# Reading an antibody interface with a TetR family regulator

The target is a TetR family transcriptional regulator from Pseudomonas, possibly a single domain of it. The site is mostly helical and mixes charged side chains with nonpolar ones. The binder is an antibody Fv, whose chains are called VH and VL.

Target sequence: MAFDRTQQLEQALLAVIAAATKMGVSSDALCAEAVGGLMADRNWQWSLSEHKHGAADEIEEALTKYLLAGVAKSPPTYRESPLL

Starting design: VH: DVQLQESGPSLVKPSQTLSLTCSVTGDSITRGFWSWIRKFPGNRLEYMGYVMNDGNTYYNPSLKSRISITRDTSKNQYYLDLNSVTTEDTATYYCANDRSSYWGQGTLVTVSA VL: DIVLTQSPATLSVTPGNSVSLSCRASQSVGVFLHWYQQKSHESPRLLIKYADARFSGIPSRFSGSGSGTDFTLSINSVETEDFGMYFCQQSLRPPFTFGGGTKLEIK

Predicted starting complex, target first:
């Protein structure tokens, strides 16, 4: 997946989580329902069994990022190449 | 297929820094989360922390400011530094990609005077 | 931190019989509960992800169930290669945590 598209999809998912939270839906409840639906829901017309684990993983990782951004802005470690 | 391999010293003296490398082949460390997990004597597992796909890090509060996880994307490697070790840090250290659940073979690090 | 309590600590079984392993979370983790097997001298191996989804290559005798706080790993007709440690792990809230493990041993 191209670098920009991967970042764009992740940003879109984070924005949906954030918007749901603003509407009064807790982020962990939202993501638990979404992942539960993916793992159970071959009956969603667009859901393919081949992709359900990967899609669930993306939701899990986005939730983790969302929760960590909400826990006091701990200083990020900027030690990745090449900026380190 | 994705492969992970830990490397580093097997013996570290108390108060020194434990430094390990995880070398990854078959996937880019810029995809998903890349973690360090350790297993103590007695089969207790501890999730130490990870570097995220954007390079930001998370550290288990139990390790406070002793832990640092860094990466070098040009080498497709990420690193663990654990400062001020004691004998209680003796464990088998694993690198792992939780997204696809690949684990390295593990490396036993003994902290002993 | 979310505490995962596994029971029993040790489970003795005759090969061919079926067993169930329990994992209980101190607060709801939804379906963000995963099961690992670790045999002696090996790295952990993912068995079940998201409570009930067998990972690729895992035999059908392994199955998972539960959501929220109570989870079960079932092994139908235990085989000799199944003996070892079993861990549950939650990934809903950092820090991610593991259960204390259940040792499955030959009776």
């Amino acid at each position: 997946m191209a670098f920009d598209r991967t970042q764009q999809l992740e940003q879109a998912l984070l924005a949906v989580i954030a918007a749901a939270t603003k509407m009064g839906v807790s982020s962990d409840a939202l993501c638990a329902e979404a992942v539960g639906g993916l793992m159970a829901d071959r009956n969603w017309q667009w859901s393919l069994s081949e992709h359900k684990h990967g899609a669930a993983d993306e939701i899990e990782e986005a939730l983790t990022k969302y929760l960590l951004a909400g826990v006091a802005k701990s200083p990020p470690t900027y030690r990745e190449s090449p900026l380190l | 297929d994705v492969q992970l391999q830990e490397s580093g010293p097997s013996l570290v003296k108390p108060s020194q820094t434990l430094s390990l490398t995880c070398s990854v082949t078959g996937d880019s460390i810029t995809r998903g989360f890349w973690s360090w997990i350790r297993k103590f004597p007695g089969n207790r597992l501890e999730y130490m922390g990870y570097v995220m796909n954007d390079g930001n890090t998370y550290y288990n509060p139990s390790l406070k400011s002793r832990i640092s996880i860094t990466r070098d994307t040009s080498k497709n490697q990420y690193y663990l530094d654990l400062n001020s070790v004691t004998t209680e840090d003796t464990a088998t250290y694993y690198c792992a990609n939780d997204r696809s659940s690949y684990w390295g073979q593990g490396t036993l690090v003994t902290v002993s005077a | 931190d979310i505490v995962l309590t596994q029971s029993p600590a040790t489970l003795s079984v005759t090969p061919g019989n079926s067993v169930s392993l329990s994992c209980r979370a101190s607060q709801s983790v939804g379906v963000f509960l995963h099961w690992y097997q670790q045999k002696s001298h090996e790295s952990p191996r993912l068995l079940i992800k998201y409570a009930d989804a067998r990972f690729s290559g895992i035999p059908s005798r392994f199955s998972g169930s539960g959501s929220g706080t109570d989870f079960t790993l079932s092994i139908n007709s235990v085989e000799t290669e199944d003996f070892g440690m079993y861990f549950c792990q939650q990934s809903l809230r950092p820090p991610f945590t593991f259960g204390g493990g259940t040792k499955l041993e030959i009776k």

Every structure and outcome here is computed, with each verdict resting on a predicted interface score and not on an experiment. Residues are numbered sequentially along each chain, not by an antibody scheme. Each mutant is made from, and compared with, the working design, meaning the best one so far.

## The VH loops CDR-H3 and CDR-H2

VH Asp98, in CDR-H3, has no consistent contact with the target. What happens when p.Asp98Arg reverses its charge?

The modelled interaction gets stronger, and Arg98 joins the working design. The arginine lies against target Glu60 and Thr64, forming a salt bridge with the first and a hydrogen bond with the second. A long, positive side chain probably suits this acidic stretch of helix better than a short, negative one.

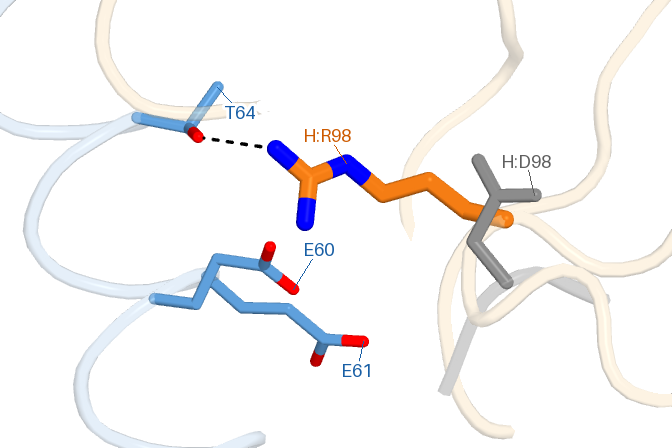
VH p.Asp98Arg is shown with the old side chain in gray, the new one in orange, and target Glu60, Glu61 and Thr64 in blue. Each close-up shows one of several predicted models, with close polar atoms joined by dashes; the text goes by what most predictions agree on, which may be fewer bonds.

In CDR-H2, VH Asn53 hydrogen-bonds to target Lys65. How does p.Asn53Asp, similar in shape but negatively charged, compare?

The score hardly moves, so asparagine stays. Asp53 forms a salt bridge with the lysine but sits near the like charge of target Glu10. Meanwhile, VH Asp54 loses its own bridge to that lysine, and VL Tyr50 its hydrogen bond to target Glu60. Gains and losses may simply cancel.

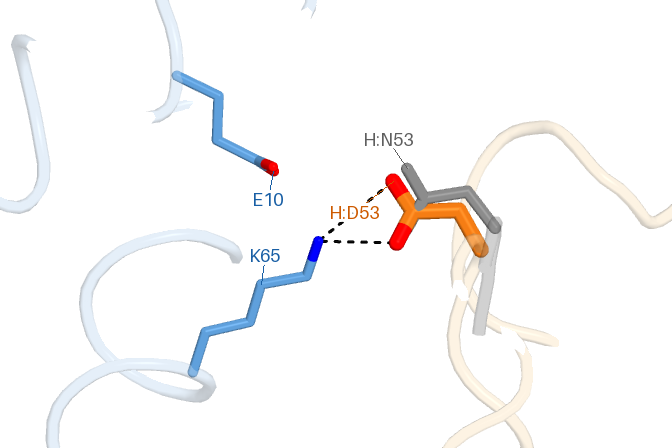
VH p.Asn53Asp appears with target Glu10 and Lys65.

## Around the central acidic helix

VL Ser91, in CDR-L3, rests against target Glu60 and hydrogen-bonds to it. What does p.Ser91Tyr do by mounting the hydroxyl on a ring?

The modelled interaction becomes much weaker, and serine is kept. Tyr91 still touches the glutamate but makes no hydrogen bond to it. VL His34 and VL Tyr50 lose theirs too, and VH Arg98 stops packing against it. The ring probably crowds a closely fitted polar network.

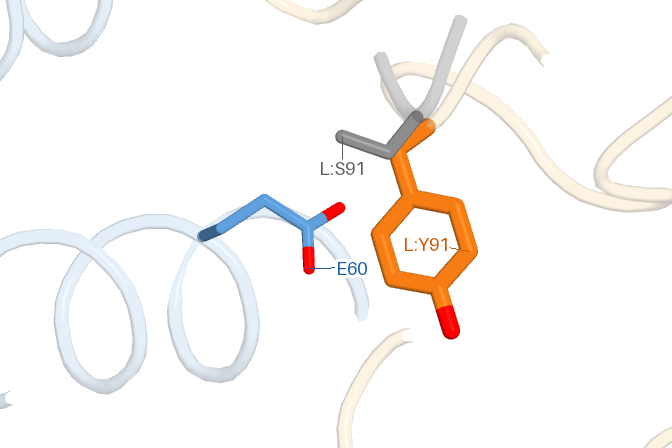
VL p.Ser91Tyr is drawn beside target Glu60.

VH Phe33, in CDR-H1, lies across target Glu61, Thr64 and Lys65. What follows when p.Phe33Ile trades its ring for a branched side chain?

The two score about equally, and phenylalanine remains. Of those three residues, isoleucine reaches only Glu61. VH Tyr50 loses touch with target Thr64 as VL Phe96 gains it, and target Lys65 loses its packing with VH Met52 and its hydrogen bond with VH Asn53. The contacts do not explain why these losses cost so little.

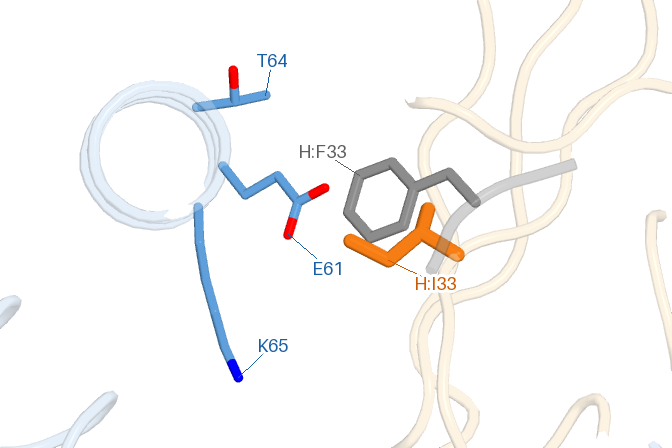
VH p.Phe33Ile is seen with target Glu61, Thr64 and Lys65.

## CDR-L1 and CDR-H2, on either side of the site

VL Phe32, in CDR-L1, nestles among target Cys31, Ala32, Val35 and Glu60. What difference does the added hydroxyl of p.Phe32Tyr make?

This mutant is far inferior by the score and is dropped. Tyrosine keeps those neighbors and even hydrogen-bonds to the backbone of target Cys31. However, target Glu60 loses its packing with VH Arg98 and its hydrogen bond with VL Tyr50. The pocket may fit phenylalanine so closely that making room for a hydroxyl costs more than the new bond returns.

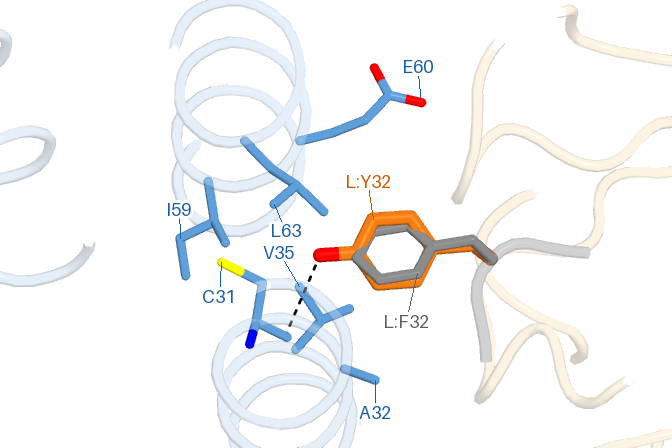
VL p.Phe32Tyr sits among target Cys31, Ala32, Val35, Ile59, Glu60 and Leu63.

In the same loop, VL Gly30 only grazes target Ala32. How does the interface respond to the large side chain of p.Gly30Tyr?

The mutant is superior by the score and becomes the working design. Tyr30 spreads over target Asp28, Ala29 and Ala32, while VL Arg93 gains contact with target Leu67. The ring likely helps by covering helix surface that glycine leaves open.

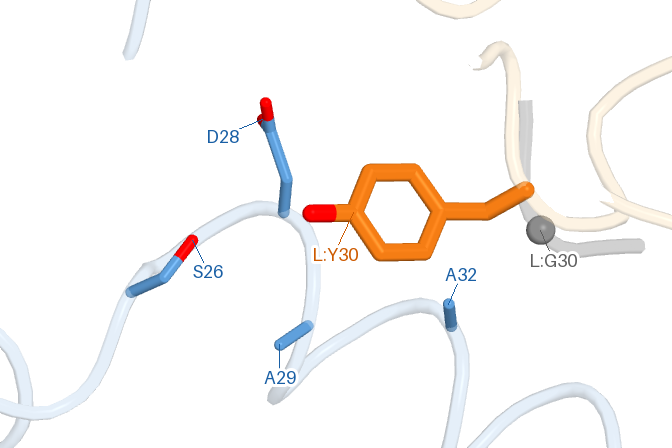
VL p.Gly30Tyr is shown with target Ser26, Asp28, Ala29 and Ala32.

VH Asn53 now hydrogen-bonds to both target Glu10 and Lys65. What comes of putting a longer, acidic residue there with p.Asn53Glu?

The modelled interaction is essentially unchanged, and the replacement is not kept. Glu53 gives up both bonds and merely brushes target Thr6. VH Phe33 loses contact with target Thr64 and Lys65, while VL Phe96 picks up the threonine. The asparagine's hydrogen bonds appear to bring little net benefit.

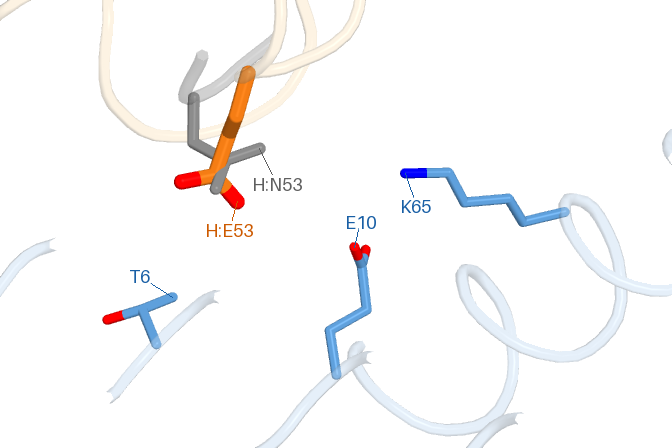
VH p.Asn53Glu is drawn with target Thr6, Glu10 and Lys65.

VL Tyr30 covers target Asp28, Ala29 and Ala32. How does a compact nonpolar residue fare in its place, with p.Tyr30Val?

The modelled interaction weakens sharply, so tyrosine stays. Valine touches only target Ala32. In addition, VL Val31 parts from target Val35, and VL Arg93 from target Leu67. The position seems to reward reach, and valine's branching close to the backbone may also disturb the loop.

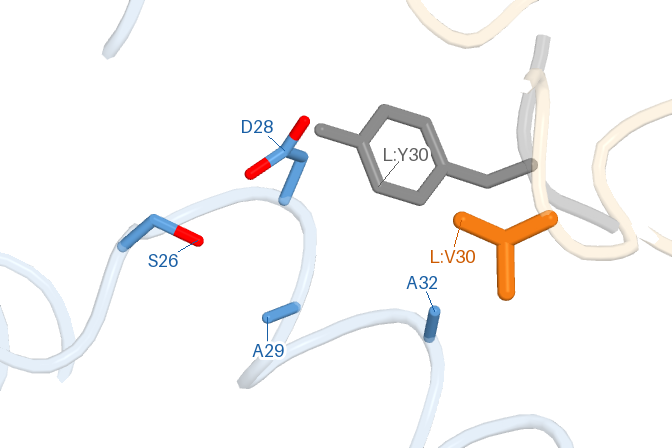
VL p.Tyr30Val appears alongside target Ser26, Asp28, Ala29 and Ala32.

VH Met52, in CDR-H2, leans on target Lys65. What happens when p.Met52Asp makes it short and acidic?

A stronger modelled interaction results, and Asp52 is carried forward. It keeps the contact with the lysine and adds a salt bridge. That pairing probably accounts for the gain, even though VH Asp54 now lies near the like charge of target Glu10.

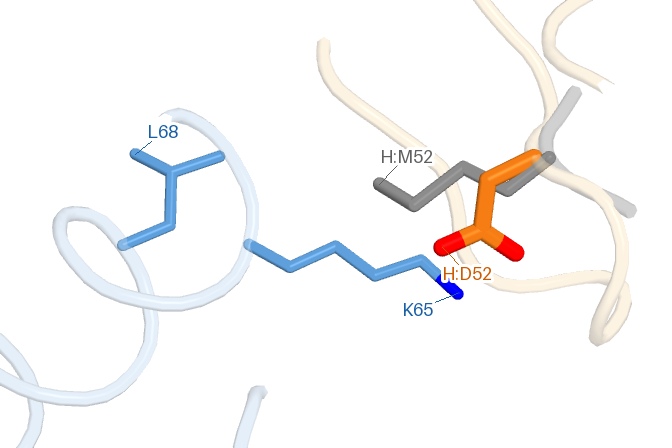
VH p.Met52Asp is pictured with target Lys65 and Leu68.

## The flanks of CDR-H2 and the VL loops

VH Tyr59, further along CDR-H2, makes no lasting contact with the target. What is the effect of removing its side chain with p.Tyr59Gly?

The score is about level, and the working design stands. Glycine finds no regular partner either, so there is probably little here for the interface to lose.

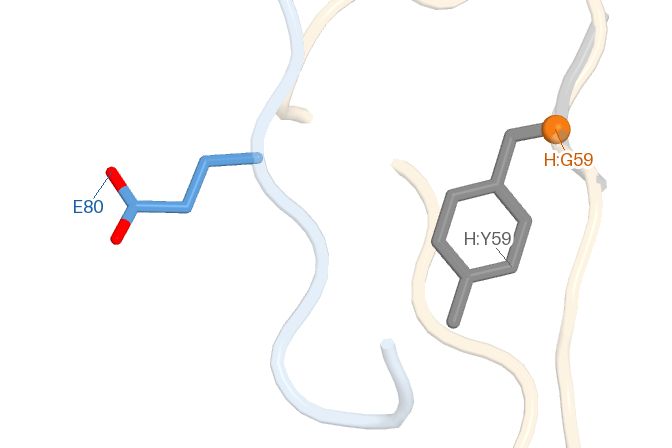
VH p.Tyr59Gly is shown with target Glu80.

VH Tyr50, at the start of CDR-H2, touches target Thr64. Where does the smaller, polar side chain of p.Tyr50Asn leave the design?

The modelled interaction holds steady, and tyrosine is retained. Asn50 has no stable target contact, but VL Phe96 now meets the threonine, which may make up for the missing ring.

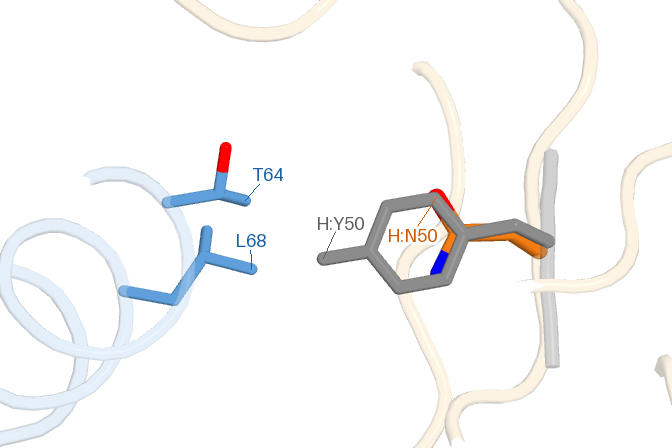
VH p.Tyr50Asn is seen with target Thr64 and Leu68.

VL Phe32 now contacts target Leu63 as well as Cys31, Ala32, Val35 and Glu60. What happens when p.Phe32Gly takes its side chain away?

By the score the mutant is greatly inferior, and it is set aside. Glycine scarcely reaches target Glu60, and the antibody shifts on the target. VH Phe33, VH Arg98 and VL Val31 lose their packing against target Thr64, Glu60 and Val35, respectively, although VL Ala53 gains contact with target His53. With the tyrosine result, this suggests a snugly fitted ring that helps position the whole binder.

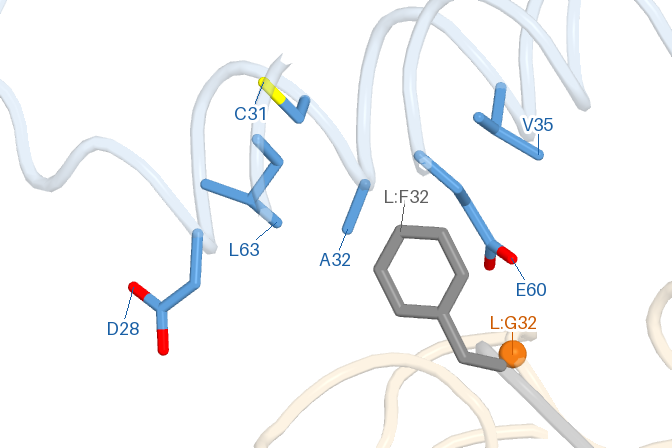
VL p.Phe32Gly is drawn among target Asp28, Cys31, Ala32, Val35, Glu60 and Leu63.

VH Tyr59 still lacks a regular partner on the target. How does an aliphatic side chain, introduced by p.Tyr59Leu, compare?

It scores much the same and is not adopted. Leucine also makes no consistent contact, so its nonpolar surface presumably goes unused.

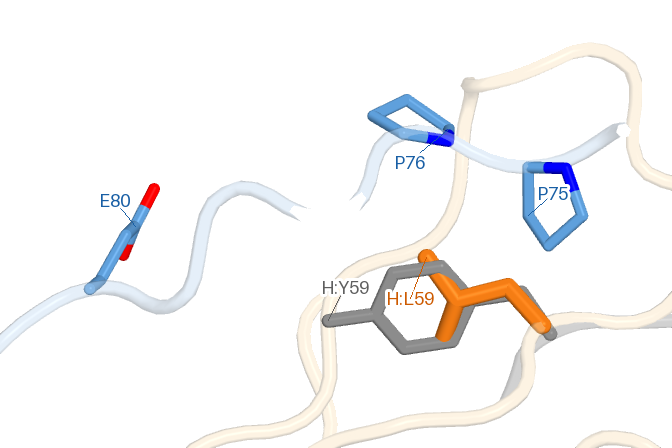
VH p.Tyr59Leu appears with target Pro75, Pro76 and Glu80.

What if the same unengaged VH Tyr59 receives a larger ring system through p.Tyr59Trp?

The modelled interaction is about as strong as before, so tyrosine remains. Tryptophan does reach target Ser74, but this contact outside the main site seems too peripheral to matter.

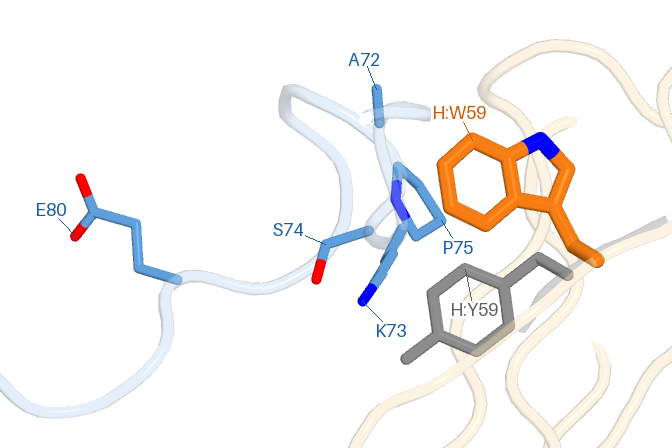
VH p.Tyr59Trp is shown with target Ala72, Lys73, Ser74, Pro75 and Glu80.

VL Arg54, in CDR-L2, has only a glancing contact with target His53. What does p.Arg54Lys, exchanging one positive residue for another, do?

The score registers no real difference, and arginine stays. Lysine skims the histidine just as lightly, and keeping the charge likely leaves this edge of the interface much as it was.

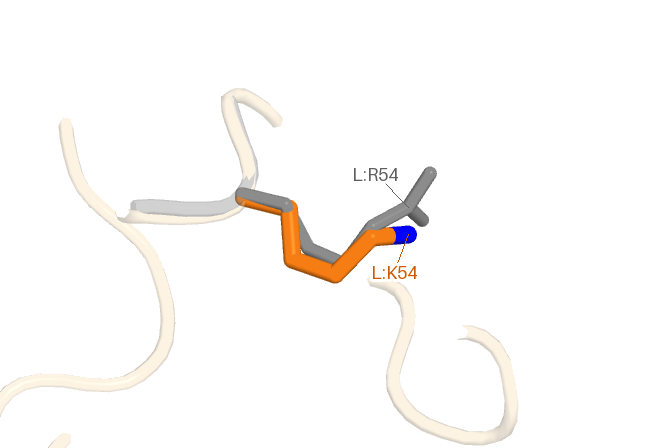
VL p.Arg54Lys is shown with no target residue close enough to be drawn.

## The VH loops CDR-H1 and CDR-H2

VH Phe33 spans target Glu61, Thr64 and Lys65. How does p.Phe33Ile behave now that VL Tyr30 and VH Asp52 are present?

Again the modelled interaction barely changes, and phenylalanine is kept. Isoleucine touches only target Glu61, VL Pro94 gains contact with target Thr64, and VH Arg98 loses its packing against target Glu60. The same outcome in two backgrounds suggests that this position does not require a ring.

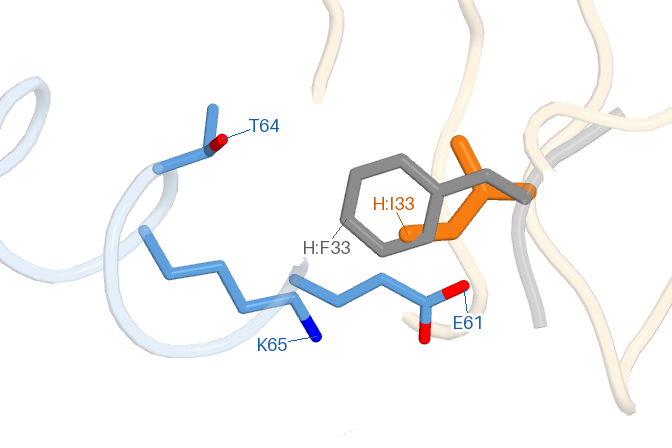
VH p.Phe33Ile is pictured beside target Glu61, Thr64 and Lys65.

VH Asn53 links target Glu10 and Lys65 through hydrogen bonds. What follows when p.Asn53Gly leaves only backbone there?

The mutant roughly ties with the working design, which stays as it is. Glycine makes no persistent target contact. Together with the aspartate and glutamate results, this suggests that those bonds are dispensable, perhaps because water can replace them.

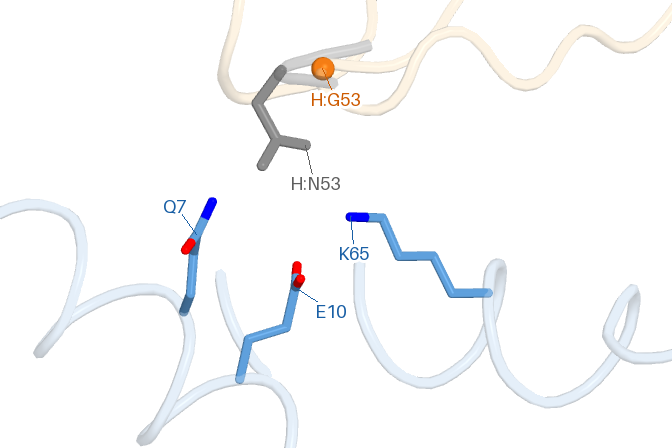
VH p.Asn53Gly is drawn with target Gln7, Glu10 and Lys65.

VH Tyr59 has no settled contact with the target. What does a positive charge, brought by p.Tyr59Arg, do there?

The modelled interaction stays about the same, and the replacement is left out. Arginine forms no lasting contact, even with target Glu80. Small, aliphatic, aromatic and charged residues all score alike here, probably because the position lies outside the main interface.

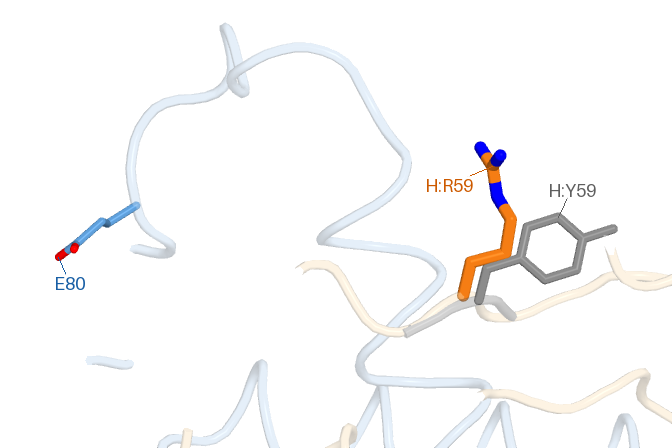
VH p.Tyr59Arg appears with target Glu80.

## The interface as a whole

The best design carries VH p.Asp98Arg, VL p.Gly30Tyr and VH p.Met52Asp. It is far superior to the starting design by the score, and its interface is predicted with confidence, though whether it really binds is unknown.

Final design: VH: DVQLQESGPSLVKPSQTLSLTCSVTGDSITRGFWSWIRKFPGNRLEYMGYVDNDGNTYYNPSLKSRISITRDTSKNQYYLDLNSVTTEDTATYYCANRRSSYWGQGTLVTVSA VL: DIVLTQSPATLSVTPGNSVSLSCRASQSVYVFLHWYQQKSHESPRLLIKYADARFSGIPSRFSGSGSGTDFTLSINSVETEDFGMYFCQQSLRPPFTFGGGTKLEIK

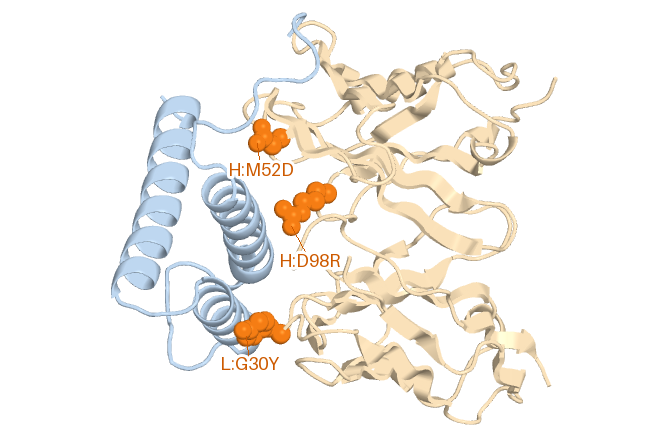
The final complex is shown with the target in pale blue, the binder in pale orange, and the side chains that differ from the start as orange spheres.

What, then, does this target want from a binder? The predictions favor complementary charges that reach their partners. The acidic stretch of target Asp57, Glu58, Glu60 and Glu61 is met by VH Arg98, VH Arg99 and VL Lys49, although only the first was varied. In the final model, VH Arg98 lies against target Glu60 and Glu61 and hydrogen-bonds to target Thr64, while VL Lys49 supplies the salt bridge to Glu60. Target Lys65 favors an aspartate at VH position 52, whereas an acid at VH position 53 adds nothing overall.

On the VL side, the predictions favor shape: a broad tyrosine at position 30 over target Asp28, Ala29 and Ala32, a phenylalanine at position 32 between the helices, and a small serine at position 91 bonded to target Glu60. They argue against shrinking VL Tyr30 to valine, removing the ring of VL Phe32 or adding a hydroxyl to it, and putting a bulky ring in place of VL Ser91. The replacements tried at VH positions 33, 50, 53 and 59 and at VL position 54 make little difference, so a contact visible in a model is not necessarily one that carries the predicted interaction.